# Binding the strand face of the Wolbachia ribonuclease 3 DRBM domain

An exposed β-sheet poses an awkward chemical problem: its nonpolar side chains lie among lysines, glutamates and threonines, so a partner must cover greasy surface while accommodating groups that prefer water. The site here combines such strands with a neighbouring loop and helix. It belongs to the DRBM domain of ribonuclease 3 from Wolbachia sp. subsp. Brugia malayi, and the binder is a helical miniprotein of 92 residues.

Target sequence: DPKTSLQEWTQKNKLPLPEYELMKQTGPAHSPEFTISICIENYGKVFACASSKKVAEQKAAELMLEKINN

Starting binder: NSGLSEEEKEELEEEIEKLAEEAERIAQEVQRKYPNDDELMMLVMLIYAGIRSGDFEFALENLEKLEKKNPEVYKKFREIRKKILEIMAKLQ

Predicted starting complex, target first:
Amino acid sequence: DPKTSLQEWTQKNKLPLPEYELMKQTGPAHSPEFTISICIENYGKVFACASSKKVAEQKAAELMLEKINN
Amino acid sequence: NSGLSEEEKEELEEEIEKLAEEAERIAQEVQRKYPNDDELMMLVMLIYAGIRSGDFEFALENLEKLEKKNPEVYKKFREIRKKILEIMAKLQ
């Protein structure tokens, strides 16, 4: 689970927990897209979107894991 | 809505899906290439989100902002913008 992995990584590195923020919801109510940012201190932001907040957050965490592991 | 046949609706949905896939690919490339430009990363993700949700006017608004913000990245979306306009015309 990418959100859990990222949380554990921040704790191991003595950083604050990842911060997720809803930036925008687009589209009709029956077919929305949620754009989410994730921010980790000293590692900046990454953005992702999906049809639910939970999935968008999971995608954002996956992208952030890629960023910190490179 | 409109007088589109079921076959025409299916073709349109496939076209939109391909467009969203291309927009997502470009958006992810931008996030890798410009990791310190939050506004740029957000703009390209919002364009993708607009396309995927069928909110084409929203996508076009953000394309206008992108053109002003970074013309080089905007060039990657020129064909996408053209196709958005064509799709909107079919949905009228």
């Amino acid at each position: 689970d990418p959100k859990t992995s990222l949380q554990e990584w921040t704790q191991k590195n003595k950083l604050p927990l990842p911060e997720y923020e809803l930036m925008k919801q687009t589209g009709p109510a029956h077919s929305p897209e949620f754009t989410i940012s994730i921010c980790i201190e000293n590692y900046g932001k990454v953005f992702a979107c999906a049809s639910s907040k939970k999935v968008a957050e999971q995608k954002a965490a996956e992208l952030m894991l890629e960023k910190i592991n490179n | 809505n409109s007088g589109l046949s079921e076959e025409e609706k299916e073709e349109l949905e496939e076209e939109i899906e391909k467009l969203a896939e291309e927009a997502e690919r470009i958006a992810q490339e931008v996030q890798r290439k410009y990791p310190n430009d939050d506004e740029l990363m957000m703009l390209v993700m919002l364009i993708y989100a607009g396309i995927r949700s069928g909110d084409f006017e929203f996508a076009l608004e953000n394309l206008e902002k992108l053109e002003k913000k970074n013309p080089e990245v905007y060039k990657k979306f020129r064909e996408i913008r053209k196709k958005i306009l064509e799709i909107m015309a079919k949905l009228q």

All structures and outcomes described here are computed, and none has been measured. Each variant is compared with the baseline, the best design up to that point, and every substitution is in the binder.

## The strand face and the helix that crosses it

With F58L, in helix 3, the modelled interface deteriorates. Binder Phe58 lies against target Lys24 and Thr26, whereas leucine reaches only the threonine. Elsewhere, binder Gln31, Leu46 and Ala49 lose packing contacts, although Met42 gains target Met23. The cost may therefore reflect a wider shift in fit.

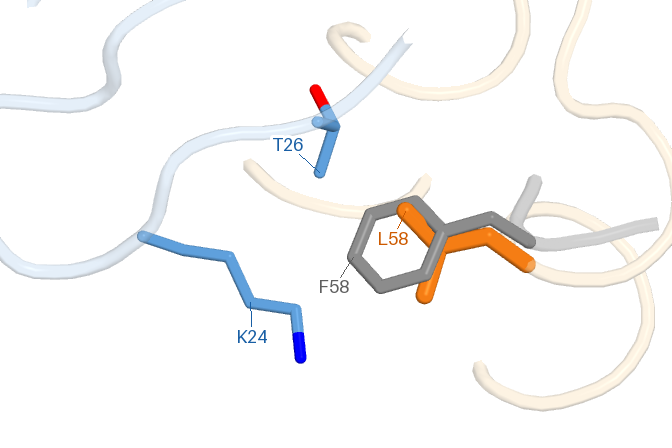
F58L beside target Lys24 and Thr26, with the old side chain in gray, the new one in orange and target residues in blue. These views use one predicted model apiece and draw its polar contacts as dashes; the text follows the consensus of the predictions, so the two can differ.

M41Y, in helix 2, makes the modelled interaction far weaker. Binder Met41 rests on target Phe47, and with tyrosine there the complex can no longer be placed reliably. A rigid, hydroxyl-bearing ring may not fit the space that flexible methionine occupies.

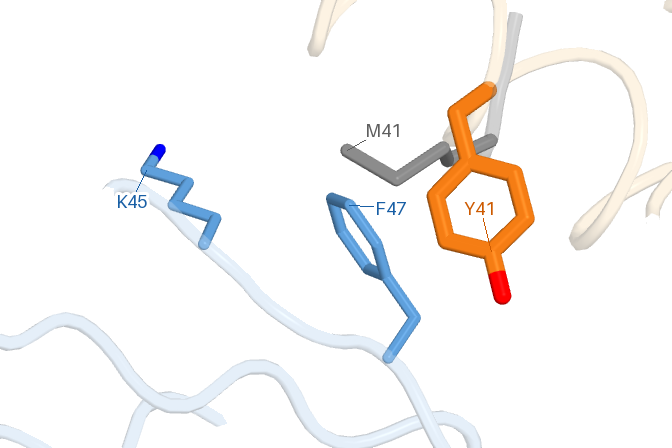
M41Y with target Lys45 and Phe47.

One turn along, M45W leaves the modelled interface about as good as before. Tryptophan keeps methionine's contacts with target Phe47 and Ala48 and extends to target Cys49, which binder Ala49 stops touching. There seems to be room for a large nonpolar group, but no net reward, and methionine stays.

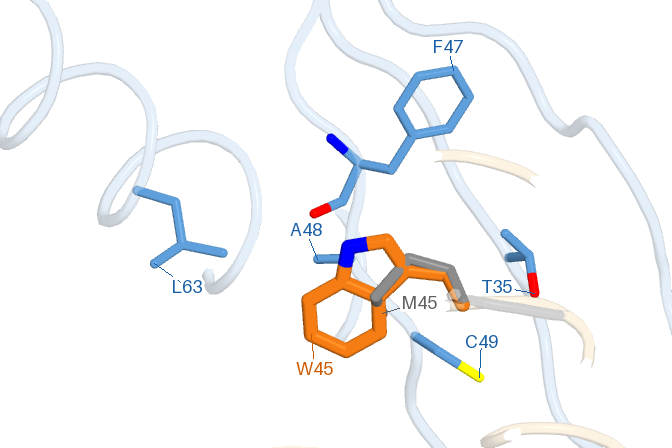
M45W among target Thr35, Phe47, Ala48, Cys49 and Leu63.

When L46F and Y48W are made together in helix 2, the modelled interaction gets weaker. Phenylalanine retains leucine's contacts with target Lys24 and Thr35 and adds target Met23, while tryptophan replaces tyrosine against target Cys49. Binder Ala49 loses that cysteine. The larger rings may alter how the helix sits, but their effects cannot be separated.

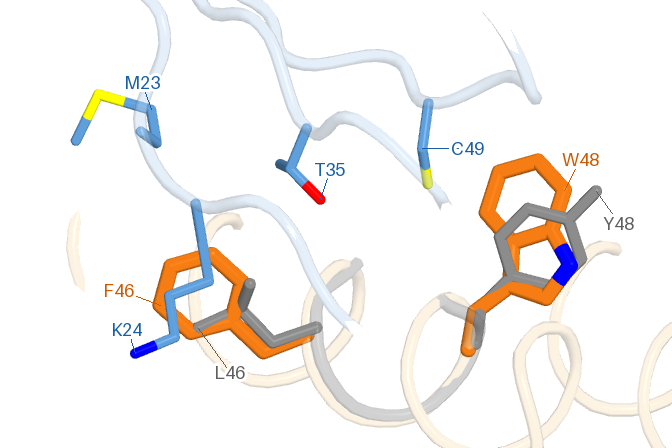
L46F and Y48W with target Met23, Lys24, Thr35 and Cys49.

V44A, also in helix 2, improves the modelled interface greatly and enters the baseline. Neither valine nor alanine makes steady contact with the target, so direct contacts do not explain the result. Possibly the smaller side chain lets the binder's helices settle more favorably.

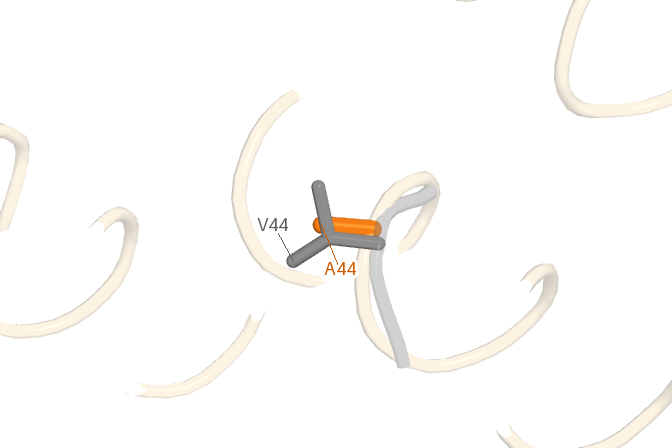
V44A, with no target residue close enough to be drawn.

## The strand backbone and the flanking target helix

After Q31K, in helix 1, the modelled interaction is far weaker. Binder Gln31 lies against target Phe47 and hydrogen-bonds to its backbone, while the lysine variant has no dependable predicted arrangement. A neutral amide can both donate and accept hydrogen bonds, which probably suits this strand better than a charged group that only donates.

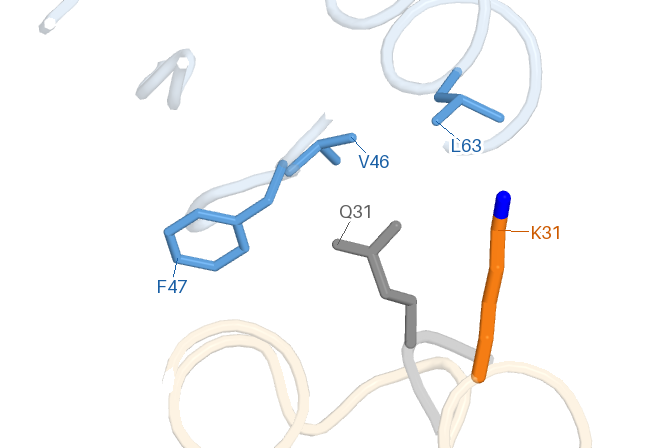
Q31K with target Val46, Phe47 and Leu63.

Pairing M45R with S53R makes the modelled interface deteriorate sharply. In the baseline, binder Met45 covers target Thr35, Phe47, Ala48 and Cys49, and binder Ser53 hydrogen-bonds to target Thr26 and touches target Glu33. With both arginines, the binder's placement becomes uncertain. Burying a charge at position 45 is a plausible cause, though this variant alone cannot establish it.

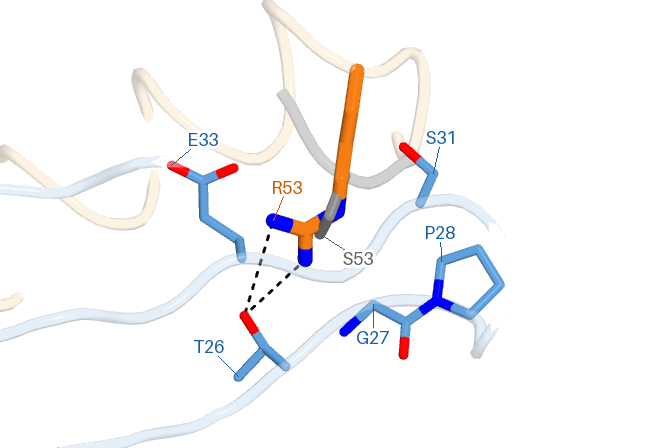
S53R with target Thr26, Gly27, Pro28, Ser31 and Glu33.

Q28I, in helix 1, strengthens the modelled interaction and is carried forward. Binder Gln28 touches target Leu63 in the starting design, but in this comparison neither glutamine nor isoleucine has a steady partner. Salt bridges appear nearby, from binder Glu24 to target Lys59 and from binder Arg32 to target Glu66, while binder Ser53 loses its hydrogen bond. The benefit may come from a repositioning of helix 1.

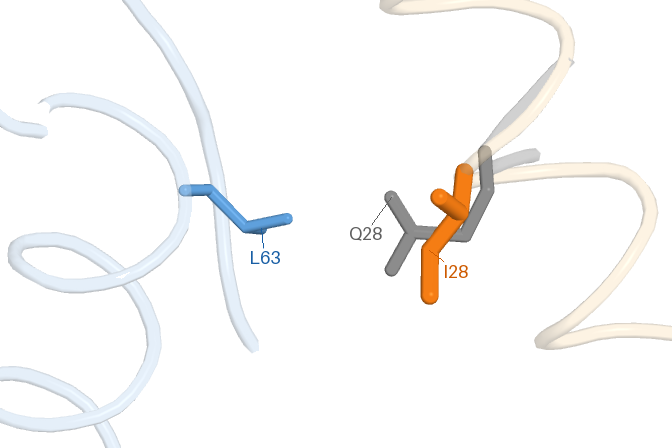
Q28I near target Leu63.

With Y48V in helix 2 and N62T in helix 3, the modelled interface improves, and both join the baseline. Valine keeps tyrosine's contact with target Cys49, and position 62 has no steady target contact before or after. Binder Ile28 now meets target Leu63, while binder Ala49 touches target Glu33 and forms a backbone hydrogen bond to target Thr26. This suggests closer seating, which cannot be credited to either substitution alone.

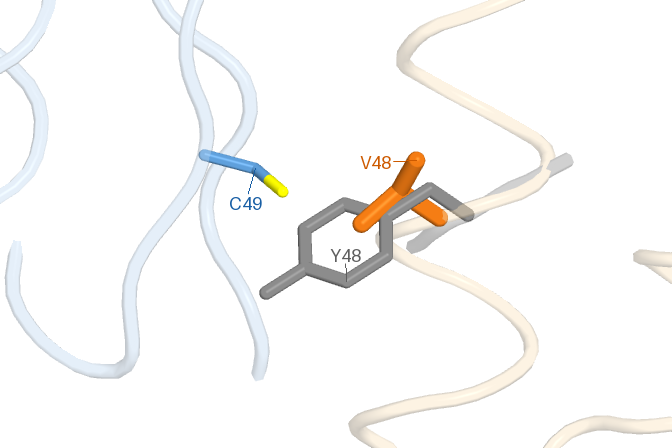
Y48V beside target Cys49.

## The polar margin around target Lys24 and Thr26

F58Q makes little difference to the modelled interaction. Glutamine only grazes target Lys24, giving up the ring's packing there and on target Thr26. The threonine also loses its hydrogen bonds to binder Ala49 and Ser53, both present in this baseline. These contacts appear dispensable here, but phenylalanine is retained.

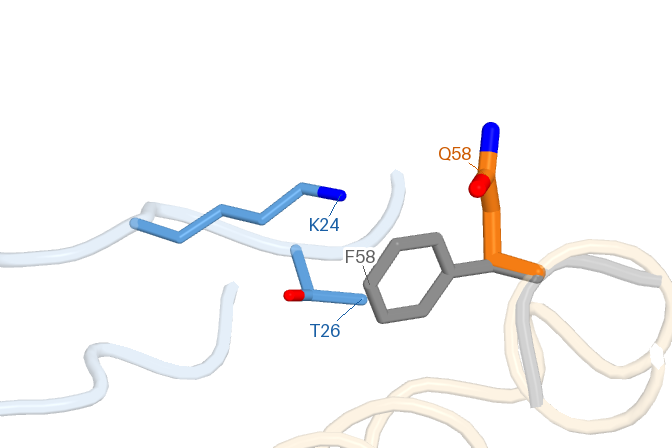
F58Q with target Lys24 and Thr26.

With S53R alone, the modelled interface holds level, and serine stays. In place of serine's hydrogen bond to target Thr26, arginine lies along target Gly27, Pro32 and Glu33, hydrogen-bonds to target Ser31 and forms a salt bridge with the glutamate. The cost of ordering and desolvating a long side chain may offset these additions. Its tolerance here points to M45R as the liability in the earlier pair, although the baselines differ.

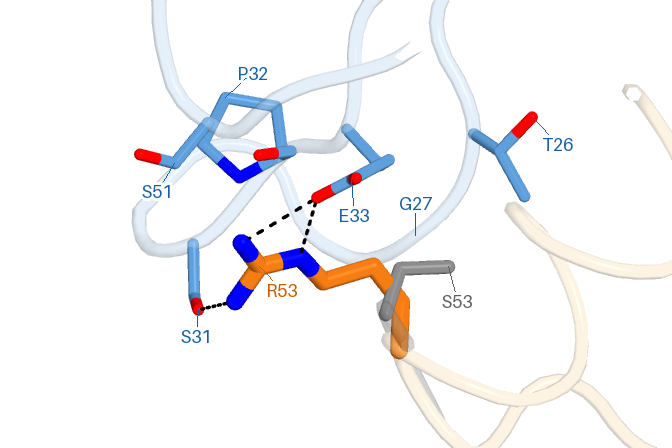
S53R among target Thr26, Gly27, Ser31, Pro32, Glu33 and Ser51.

L46G weakens the modelled interaction. Binder Leu46 spans target Lys24 and Thr35, and glycine holds neither. Binder Met45 also loses target Thr35, and the hydrogen bonds to target Thr26 disappear. Lost nonpolar coverage and glycine's poor helix propensity could both contribute.

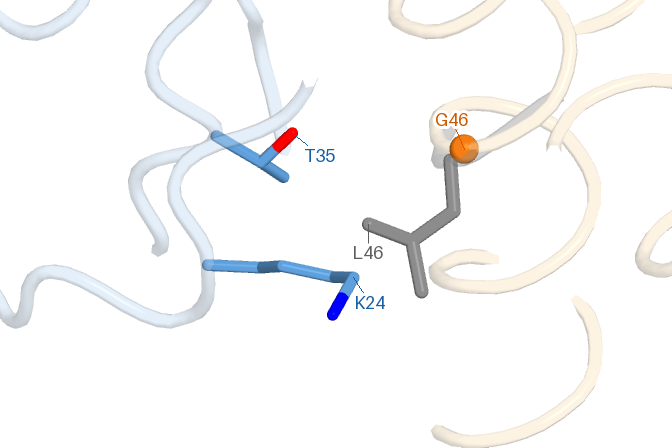
L46G with target Lys24 and Thr35.

Under F58A, the modelled interface is essentially unchanged. Alanine leaves target Lys24 and scarcely reaches target Thr26. The hydrogen bonds to that threonine go, as does the salt bridge from binder Arg52 to target Glu33, while binder Asp55 gains target Gly27. This baseline seems not to need a large side chain at position 58.

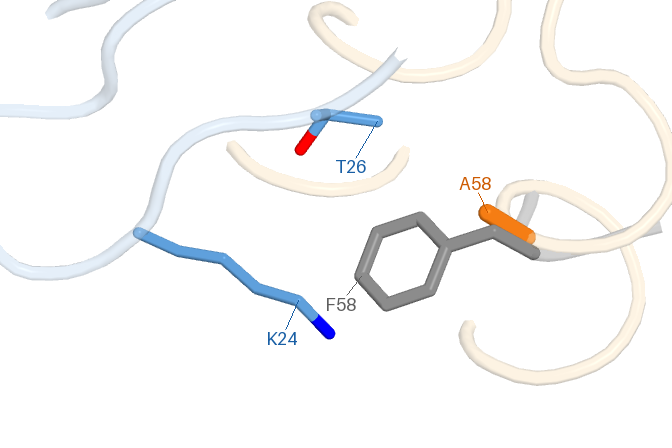
F58A with target Lys24 and Thr26.

F58D leaves the modelled interaction about as strong as the baseline's. Aspartate replaces the ring's packing against target Lys24 with a salt bridge and still touches target Thr26, though the hydrogen bonds to that residue are lost. Exposed ion pairs compete with water, which may limit the return. Neither this substitution nor F58A is kept.

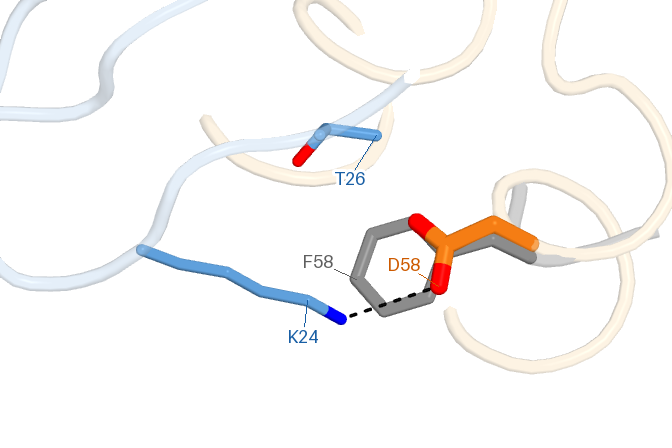
F58D with target Lys24 and Thr26.

## The binder's loops, central helix and third helix

D55S, in the loop after helix 2, has no appreciable effect on the modelled interface and is not adopted. Aspartate merely brushes target Gly27, whereas serine hydrogen-bonds to its backbone. Binder Ala49 and Ser53 meanwhile lose their bonds to target Thr26, so the changes may cancel.

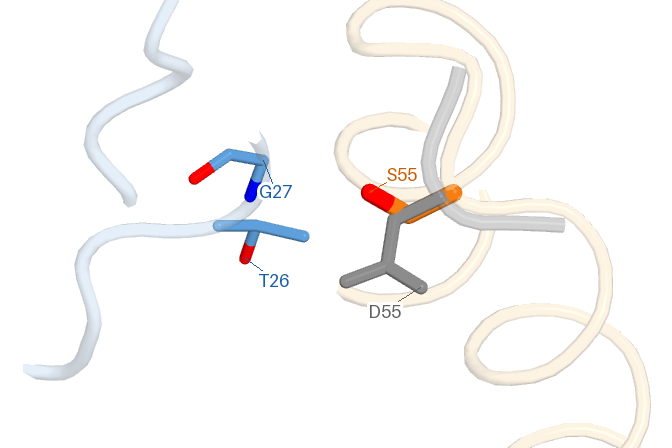
D55S near target Thr26 and Gly27.

For P35Y, in the loop after helix 1, the modelled interaction stays about the same. Proline and tyrosine alike make only glancing contact with target Lys67, so the added ring appears to find little to cover. Proline remains.

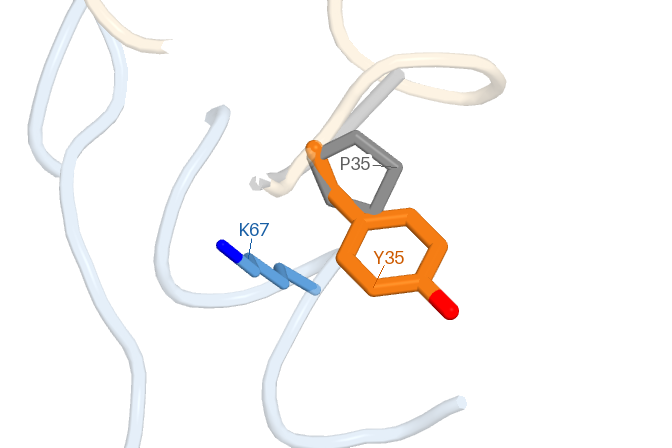
P35Y near target Lys67.

Combining M41V and M45F in helix 2 causes the modelled interface to deteriorate. Valine still touches target Phe47. Phenylalanine keeps target Phe47 and Ala48 but lacks methionine's reach to target Thr35 and Cys49, and binder Gln31 shifts its packing from target Phe47 to Val46. The flexible methionines may follow this surface better, although neither substitution is tested alone.

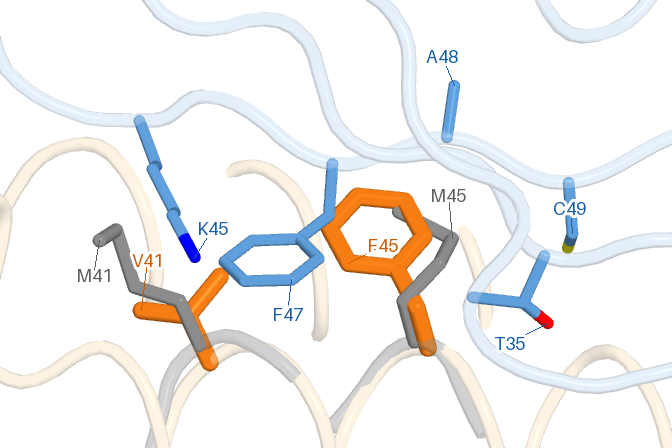
M41V and M45F with target Thr35, Lys45, Phe47, Ala48 and Cys49.

K69R, in helix 3, neither strengthens nor weakens the modelled interaction noticeably, and lysine is kept. The substitution preserves positive charge at a position where neither side chain steadily engages the target.

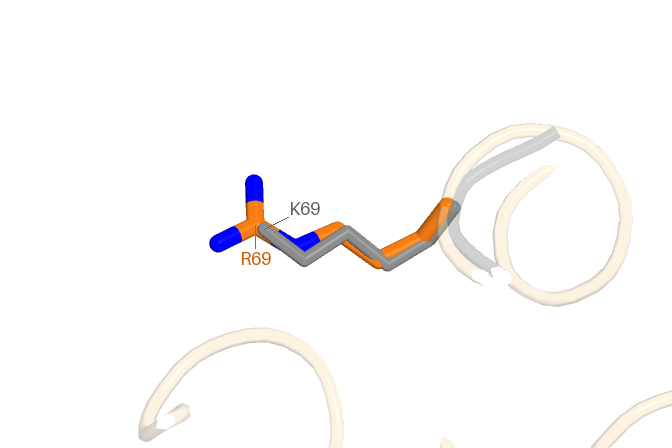
K69R, with no target residue close enough to be drawn.

## The whole interface

The best design carries Q28I, V44A, Y48V and N62T. Its modelled interface is far better than that of the starting design and is predicted with confidence.

Final binder: NSGLSEEEKEELEEEIEKLAEEAERIAIEVQRKYPNDDELMMLAMLIVAGIRSGDFEFALETLEKLEKKNPEVYKKFREIRKKILEIMAKLQ

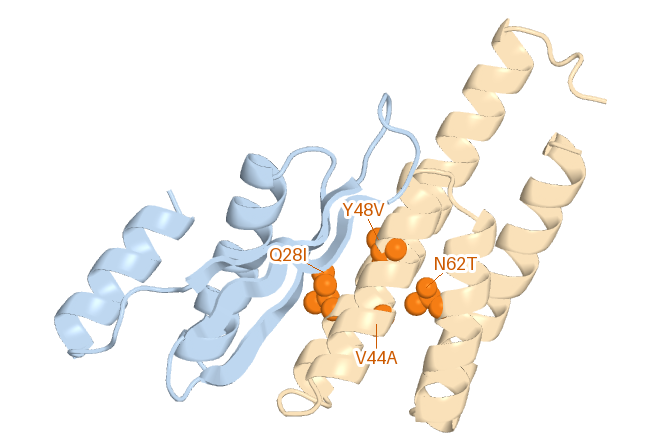
The final complex, with the target in pale blue, the binder in pale orange and side chains that differ from the start as orange spheres.

The predictions favor a nonpolar helix 2 laid across the target's strands. Binder Met41, Met42 and Met45 gather around target Phe47, and binder Leu46 covers target Lys24 and Thr35. Compact residues are favored alongside them: alanine at binder position 44, and valine at 48 when paired with threonine at 62. On helix 1, the models favor isoleucine at 28 and glutamine at 31, the latter bonded to the backbone of target Phe47. Salt bridges from binder Glu24 and Arg32 to the target helix accompany this arrangement.

The margins are more permissive. Extra polar contacts from binder positions 53, 55 and 58 bring no predicted gain, and position 58 accepts glutamine, alanine or aspartate in the final background, although leucine is unfavorable in the starting one. The predictions argue against tyrosine at binder position 41, lysine at 31, glycine at 46 and probably a positive charge at 45, as well as the pairs L46F with Y48W and M41V with M45F.